Designing a nanobody against an ArsR-type helix-turn-helix protein

How can a binder cover a greasy patch when the residues around it carry both kinds of charge? That is the problem posed by this site on an HTH arsR-type domain-containing protein from the Microgenomates group. All structures here are computed, and each verdict on binding is a prediction drawn from a modeled interface, with nothing measured.

Target sequence: MSFFLKILSEENRLRLLKELSKKENCVCDLVKSTKLSQSLISHHIADLKDFGLIKGREVGPRTYYSLTRKGQKVVQILGEVEV

Starting nanobody: QVQLVESGGGLVQAGGSLRLSCAVSGRVSDEFVFGWFRQAPGKEREFVAGILPEYGITYVADSAKGRFTISRDNAKNSVYLQMDSLKPEDTALYYCAARSIESDGKLYRPEAYDYWGQGTQVTVSS

In silico complex, binder last:
């Protein structure tokens, strides 16, 4: 994996956390707000969920994601760091 | 309770590279956050890079972006700062620091860190 691709991966994870700190989002919402592909977002969502930083809420065929308490703390300590 | 020991500093020509190591021992939580800070004579301590290893998050200050990389080894015993394309302005005493994710304060604030190493000197000559 090239250094460039690794950097983009970290930035995208931080961008998703920032969007989720604003409101609950489904993957479709995140595609619109970040312009990232659905597959890339789904990959990061899975990682963030495994880290315990986000949680999902099922609403029909969609899952809406929000920050956990731990996720809120992570965003708080990173709040002044540019994404 | 947590001990941090830096190594890898030295004298290097501008454009060169160094790799700093921070040996981590004691009662270390998986949720610890690590940072590298530096202090040049007559200046305040400056944030260089931070890592939240449990979450796969790294962060590098603008002054070092694209030149420095922070990482942690697989055994979780060491934190590294790879410094490439070194400039005379990078000359400083470099400190490794650790904090709990639950501590108050931003990643770049030295006051948020509870454990500090003694520092390792990096000198970049032109």
């Amino acid at each position: 994996m090239s250094f460039f691709l690794k950097i983009l991966s970290e930035e995208n994870r931080l961008r998703l956390l920032k969007e989720l700190s604003k409101k609950e989002n489904c993957v479709c919402d995140l595609v619109k707000s970040t312009k990232l592909s659905q597959s890339l977002i789904s990959h990061h969502i899975a990682d963030l969920k495994d880290f315990g930083l986000i949680k999902g809420r099922e609403v029909g065929p969609r899952t809406y994601y929000s920050l956990t308490r731990k996720g809120q703390k992570v965003v708080q300590i990173l709040g002044e760091v540019e994404v | 309770q947590v001990q941090l020991v830096e190594s890898g500093g030295g004298l290097v020509q501008a454009g060169g590279s160094l790799r700093l190591s921070c040996a981590v021992s004691g009662r270390v939580s998986d949720e610890f956050v690590f940072g590298w800070f530096r202090q040049a004579p007559g200046k305040e301590r400056e944030f260089v890079a931070g890592i939240l290893p449990e979450y796969g998050i790294t962060y590098v200050a603008d002054s070092a972006k694209g030149r420095f990389t922070i990482s942690r080894d697989n055994a979780k015993n060491s934190v590294y700062l790879q410094m490439d394309s070194l400039k005379p302005e990078d000359t400083a005493l470099y400190y490794c620091a650790a904090r709990s994710i639950e501590s108050d304060g931003k990643l770049y604030r030295p006051e948020a860190y509870d454990y500090w190493g003694q520092g390792t000197q990096v000198t970049v000559s032109s």

Numbering runs sequentially along each chain, without an antibody scheme. The target's hydrophobic patch includes L14, F51, L53, V74, I77, L78 and V81. Around it lie basic R13, K70 and K73 and acidic E10, E11 and E80. Every swap is in the nanobody, and each variant is compared with the parent sequence, meaning the best design so far.

1. Q: V33 in CDR1 grazes the target's I77, and G56 in CDR2 hydrogen-bonds through its backbone to the target's R13. What do V33I and G56K do together? A: They give a better predicted binder, which becomes the parent sequence. I33 packs against I77, and K56 keeps the backbone bond while reaching the target's F51, although binder L52 loses its packing on V74. Added nonpolar contact probably helps, but this variant cannot divide the credit.

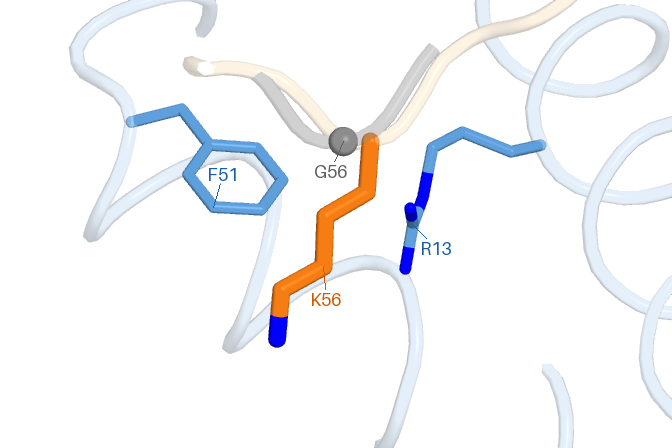
G56K beside the target's R13 and F51, with the old side chain gray, the new one orange and target residues blue. Here and below, any dashes link polar atoms that lie close in one sampled model; the text goes by what most predictions agree on, which may be fewer bonds.

2. Q: Y55 in CDR2 lies against the target's F51, L53, K70 and V74, with a backbone hydrogen bond to R13. R99 in CDR3 rests on the target's I77. How does Y55A with R99N fare? A: It is a far poorer predicted binder and is discarded. No reliable bound arrangement emerges. Losing the tyrosine's broad contact is a plausible cause, though R99N may matter as much.

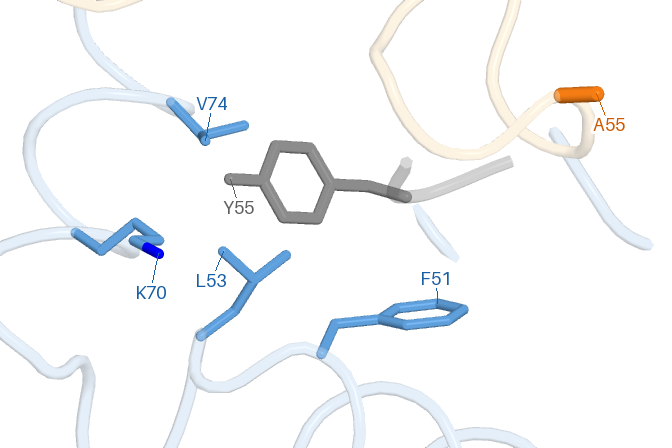
Y55A laid onto the parent's pose, with the target's F51, L53, K70 and V74.

3. Q: K106 in CDR3 sits against the target's G79. What follows from K106Y? A: The variant is a poorer predicted binder, so lysine stays. Y106 packs on the target's E80, and the nanobody adopts a different pose. A flexible, positive side chain may suit this acidic loop more than a rigid ring does.

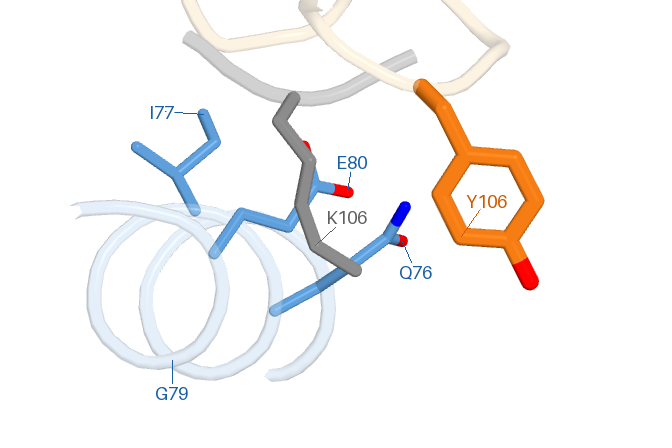
K106Y near the target's Q76, I77, G79 and E80.

4. Q: In the current parent sequence, Y108 in CDR3 has no consistent contact with the target. What does Y108I do? A: It yields a better predicted binder and is carried forward. I108 and binder K106 both pack on the target's E80, and binder R109 gains a salt bridge to it. The smaller side chain seems to let CDR3 settle around this glutamate.

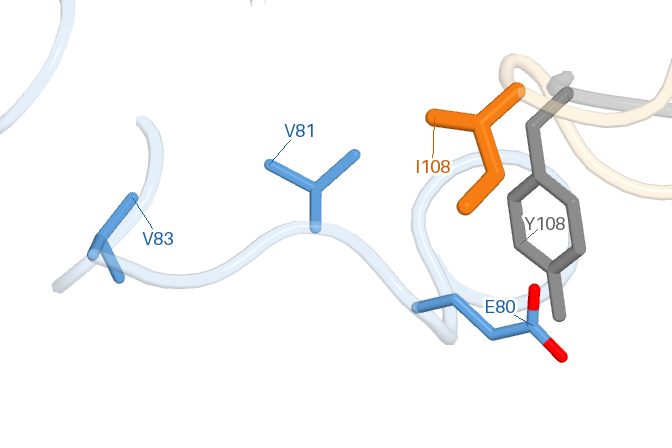
Y108I with the target's E80, V81 and V83.

5. Q: E54 in CDR2 only brushes the target's F51. How does the charge reversal E54K turn out? A: A better predicted binder results, and it becomes the parent sequence. K54 lies near the target's K70, where like charges should repel, so the contacts do not explain the gain.

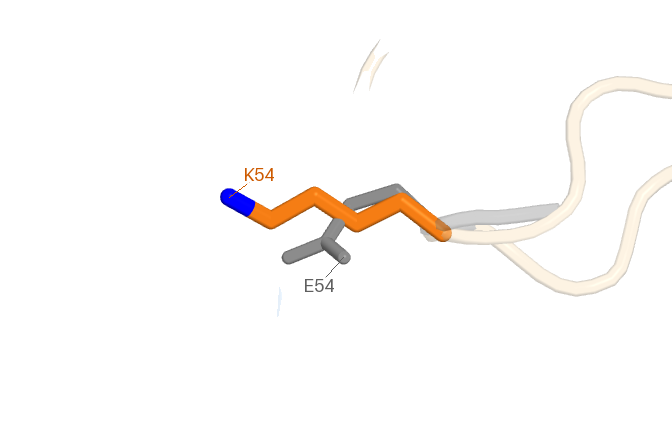
E54K, with no target residue close enough to be drawn.

6. Q: I33 in CDR1 packs against the target's I77. What happens with I33Y? A: This is a far poorer predicted binder, and isoleucine remains. Y33 still meets I77, but CDR3 contacts change: I101 and K106 come onto I77, while R99 leaves it and K106 leaves the target's G79. The bulky ring probably crowds a space sized for a compact side chain.

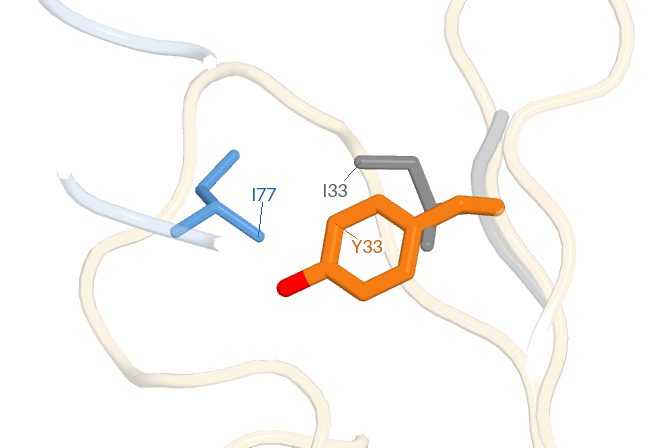
I33Y next to the target's I77.

7. Q: I108 in CDR3 rests on the target's E80. How does I108H compare? A: Histidine makes a poorer predicted binder and is dropped. It still touches E80, and binder K106 even gains a hydrogen bond to the backbone of the target's Q76. Since isoleucine outdoes both tyrosine and histidine, the position appears to prefer an aliphatic group to a polar ring.

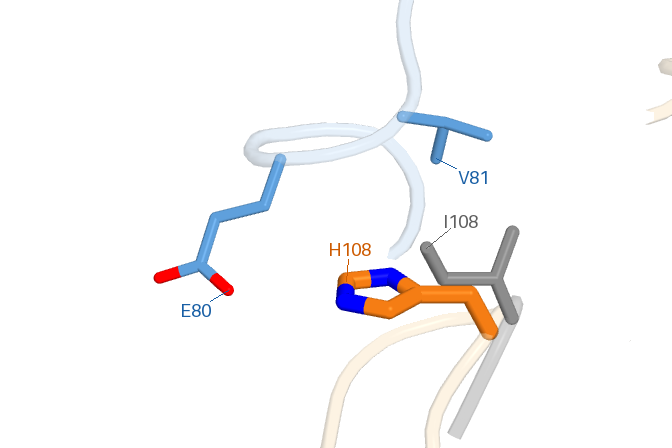
I108H with the target's E80 and V81.

8. Q: L52 in CDR2 makes only glancing contact with the target's V74 and L78. What is the effect of L52S? A: The variant is a far poorer predicted binder, so leucine is kept. S52 just skims L78. Binder I57, I101 and L107 find new contacts, while I33 loses the target's I77 and K106 loses G79. Leucine likely fills space that holds the surrounding loops in position.

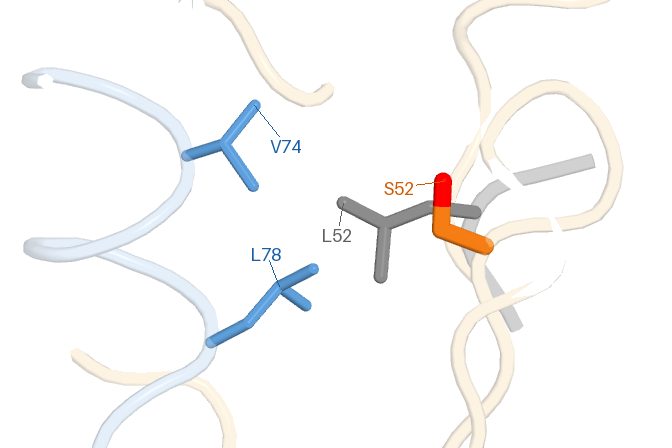
L52S facing the target's V74 and L78.

9. Q: D104 in CDR3 forms a salt bridge with the target's K73. What does D104N change? A: It is about as good a predicted binder as the parent sequence, which stands. N104 hardly touches K73. The bridge may be worth little because water competes for both charges.

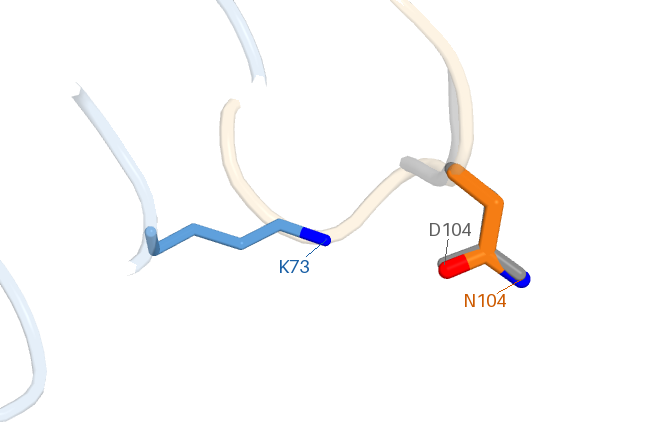
D104N near the target's K73.

10. Q: L107 in CDR3 packs on the target's I77 and shares a backbone-to-backbone hydrogen bond with it. How does L107I fare? A: The swap produces a poorer predicted binder and is set aside. The hydrogen bond survives, but the side chain packs on the target's L78 instead, and binder L52 regains V74. Branching closer to the backbone probably fits less well here.

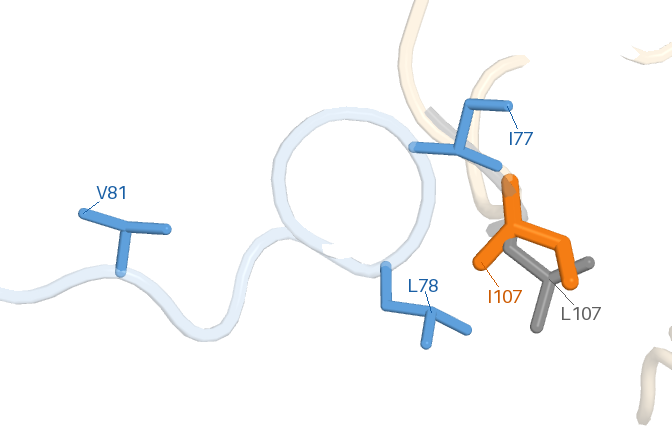
L107I among the target's I77, L78 and V81.

11. Q: R109 in CDR3 makes a salt bridge with the target's E80. What comes of R109S? A: A poorer predicted binder comes of it, so arginine stays. S109 holds no lasting contact with the target. Short and neutral, it presumably cannot replace the charge pairing.

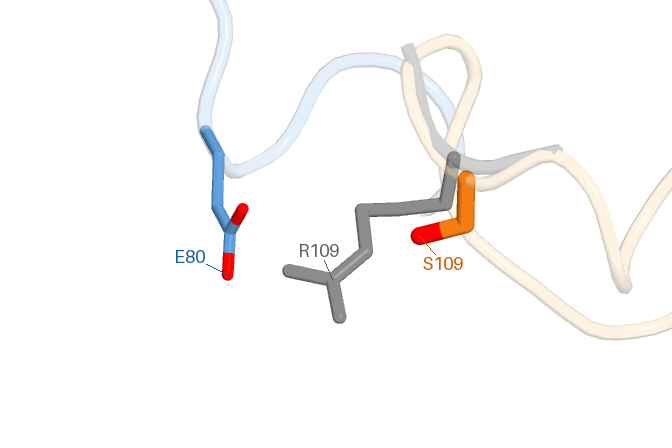
R109S with the target's E80.

12. Q: K56 in CDR2 packs on the target's F51 and bonds to R13 through its backbone. What does the reversion K56G do? A: It gives a poorer predicted binder, and lysine is retained. Glycine keeps the hydrogen bond but loses F51. This isolates a benefit from K56, probably because its long hydrocarbon stem covers the aromatic ring.

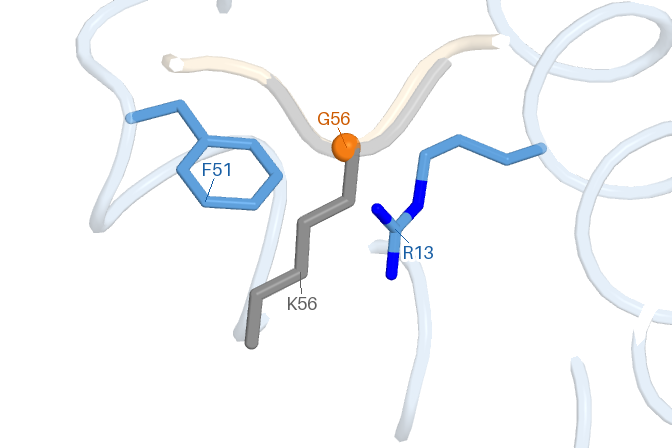
K56G beside the target's R13 and F51.

13. Q: In CDR3, G105 grazes the target's I77, while L107 packs on it and bonds to its backbone. How do G105R and L107I fare together? A: The pair makes a far poorer predicted binder and is discarded. R105 still only grazes I77, and I107 shifts to L78. Binder I33 and R99 lose I77 too, although E102 and K106 gain hydrogen bonds to the target. The drop exceeds that of L107I alone, suggesting that arginine further disturbs the loop.

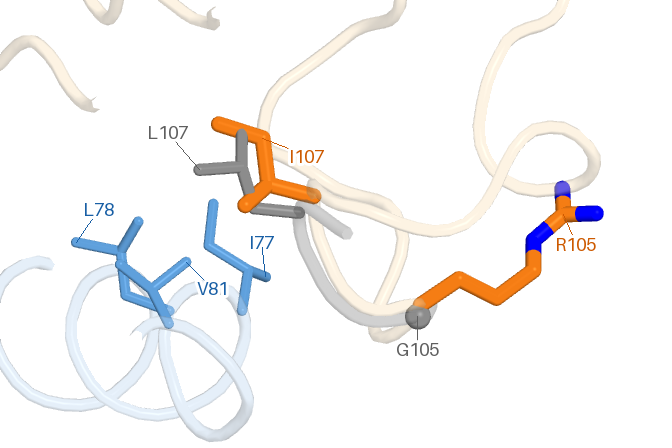
L107I and G105R, with the target's I77, L78 and V81.

14. Q: I57 in CDR2 packs on the target's L14 and L78. R99 in CDR3 rests on the target's I77, near the like-charged K73. What do I57P and R99P do? A: This variant is a far poorer predicted binder, and the parent sequence stands. It has no dependable modeled pose. Proline restricts the backbone and removes a hydrogen-bond donor, so either swap could distort its loop as well as cost packing.

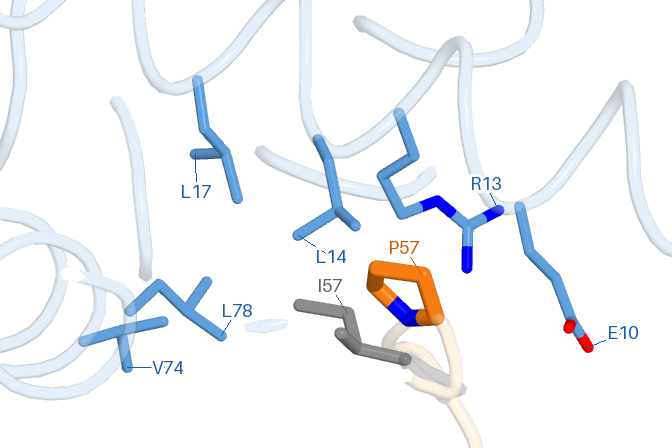
I57P laid onto the parent's pose, with the target's E10, R13, L14, L17, V74 and L78.

15. Q: Y59 in CDR2 lies against the target's V81, and L107 in CDR3 holds the target's I77. What results from Y59D with L107I? A: The result is a far poorer predicted binder, which is not kept. D59 loses V81 and just brushes L78. I107 packs on both I77 and L78, and binder K106 gains contacts, but I33 and R99 come off I77. The loss is larger than with L107I alone, probably because a short acid replaces a ring beside hydrophobic residues.

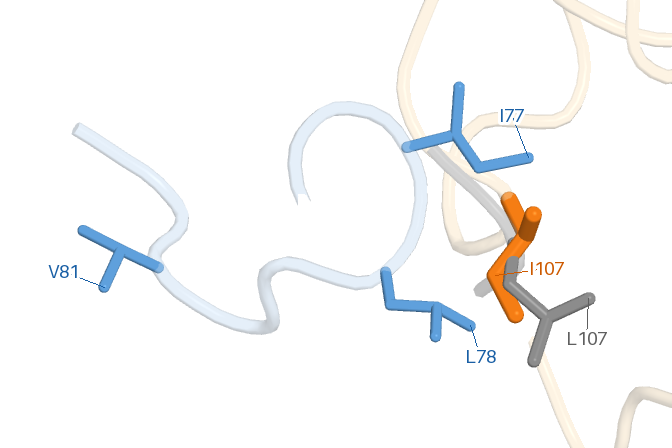
L107I in this variant, with the target's I77, L78 and V81.

16. Q: D104 in CDR3 pairs with the target's K73. How does D104F turn out? A: It is neither a better nor a poorer predicted binder to any clear degree, so aspartate remains. F104 makes only faint contact with K73. With acid, amide and ring all comparable, this side chain seems to contribute little.

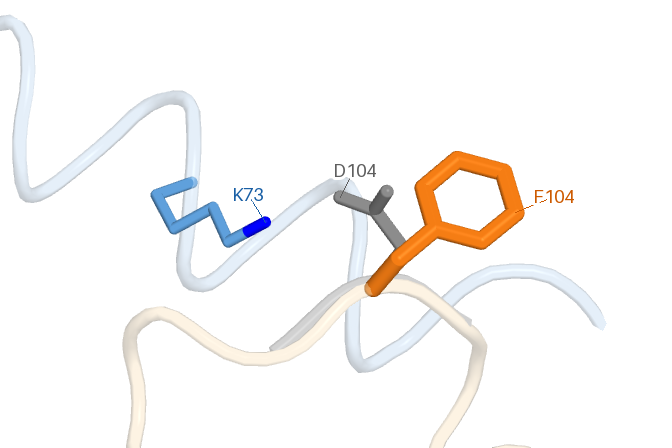
D104F near the target's K73.

The best design overall is variant 5, carrying V33I, E54K, G56K and Y108I. It is a far better predicted binder than the starting nanobody, though its modeled interface is only moderately confident.

Final nanobody: QVQLVESGGGLVQAGGSLRLSCAVSGRVSDEFIFGWFRQAPGKEREFVAGILPKYKITYVADSAKGRFTISRDNAKNSVYLQMDSLKPEDTALYYCAARSIESDGKLIRPEAYDYWGQGTQVTVSS

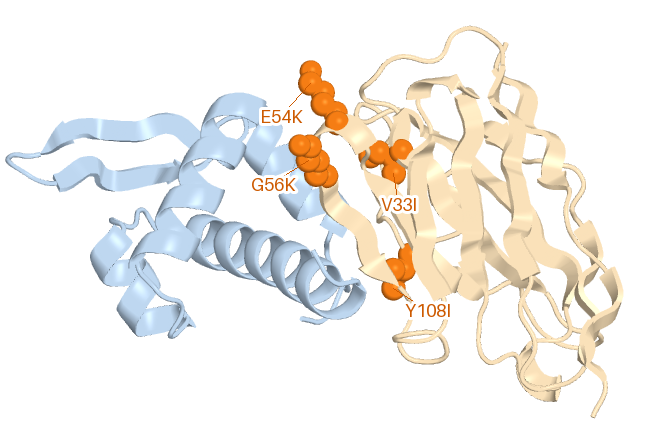
The whole final complex, with the target pale blue, the binder pale orange and the side chains that differ from the start as orange spheres.

So what does this target want from a binder? The predictions favor well-fitted aliphatic side chains over its hydrophobic patch: binder I33 and L107 against the target's I77, with L52 in support. At the target's F51 they favor the long side chain of binder K56. Around the target's E80 they favor binder I108 flanked by positive K106 and R109. Lysine is also preferred to glutamate at binder position 54, for no evident reason, while position 104 is tolerant.

Binder Y55, I57, Y59 and R99 provide much of the remaining packing and, along with G105, look worth keeping, although each was changed only alongside another swap. The predictions disfavor the rings tried at binder positions 33, 106 and 108, serine at 52 or 109, glycine at 56 and isoleucine at 107.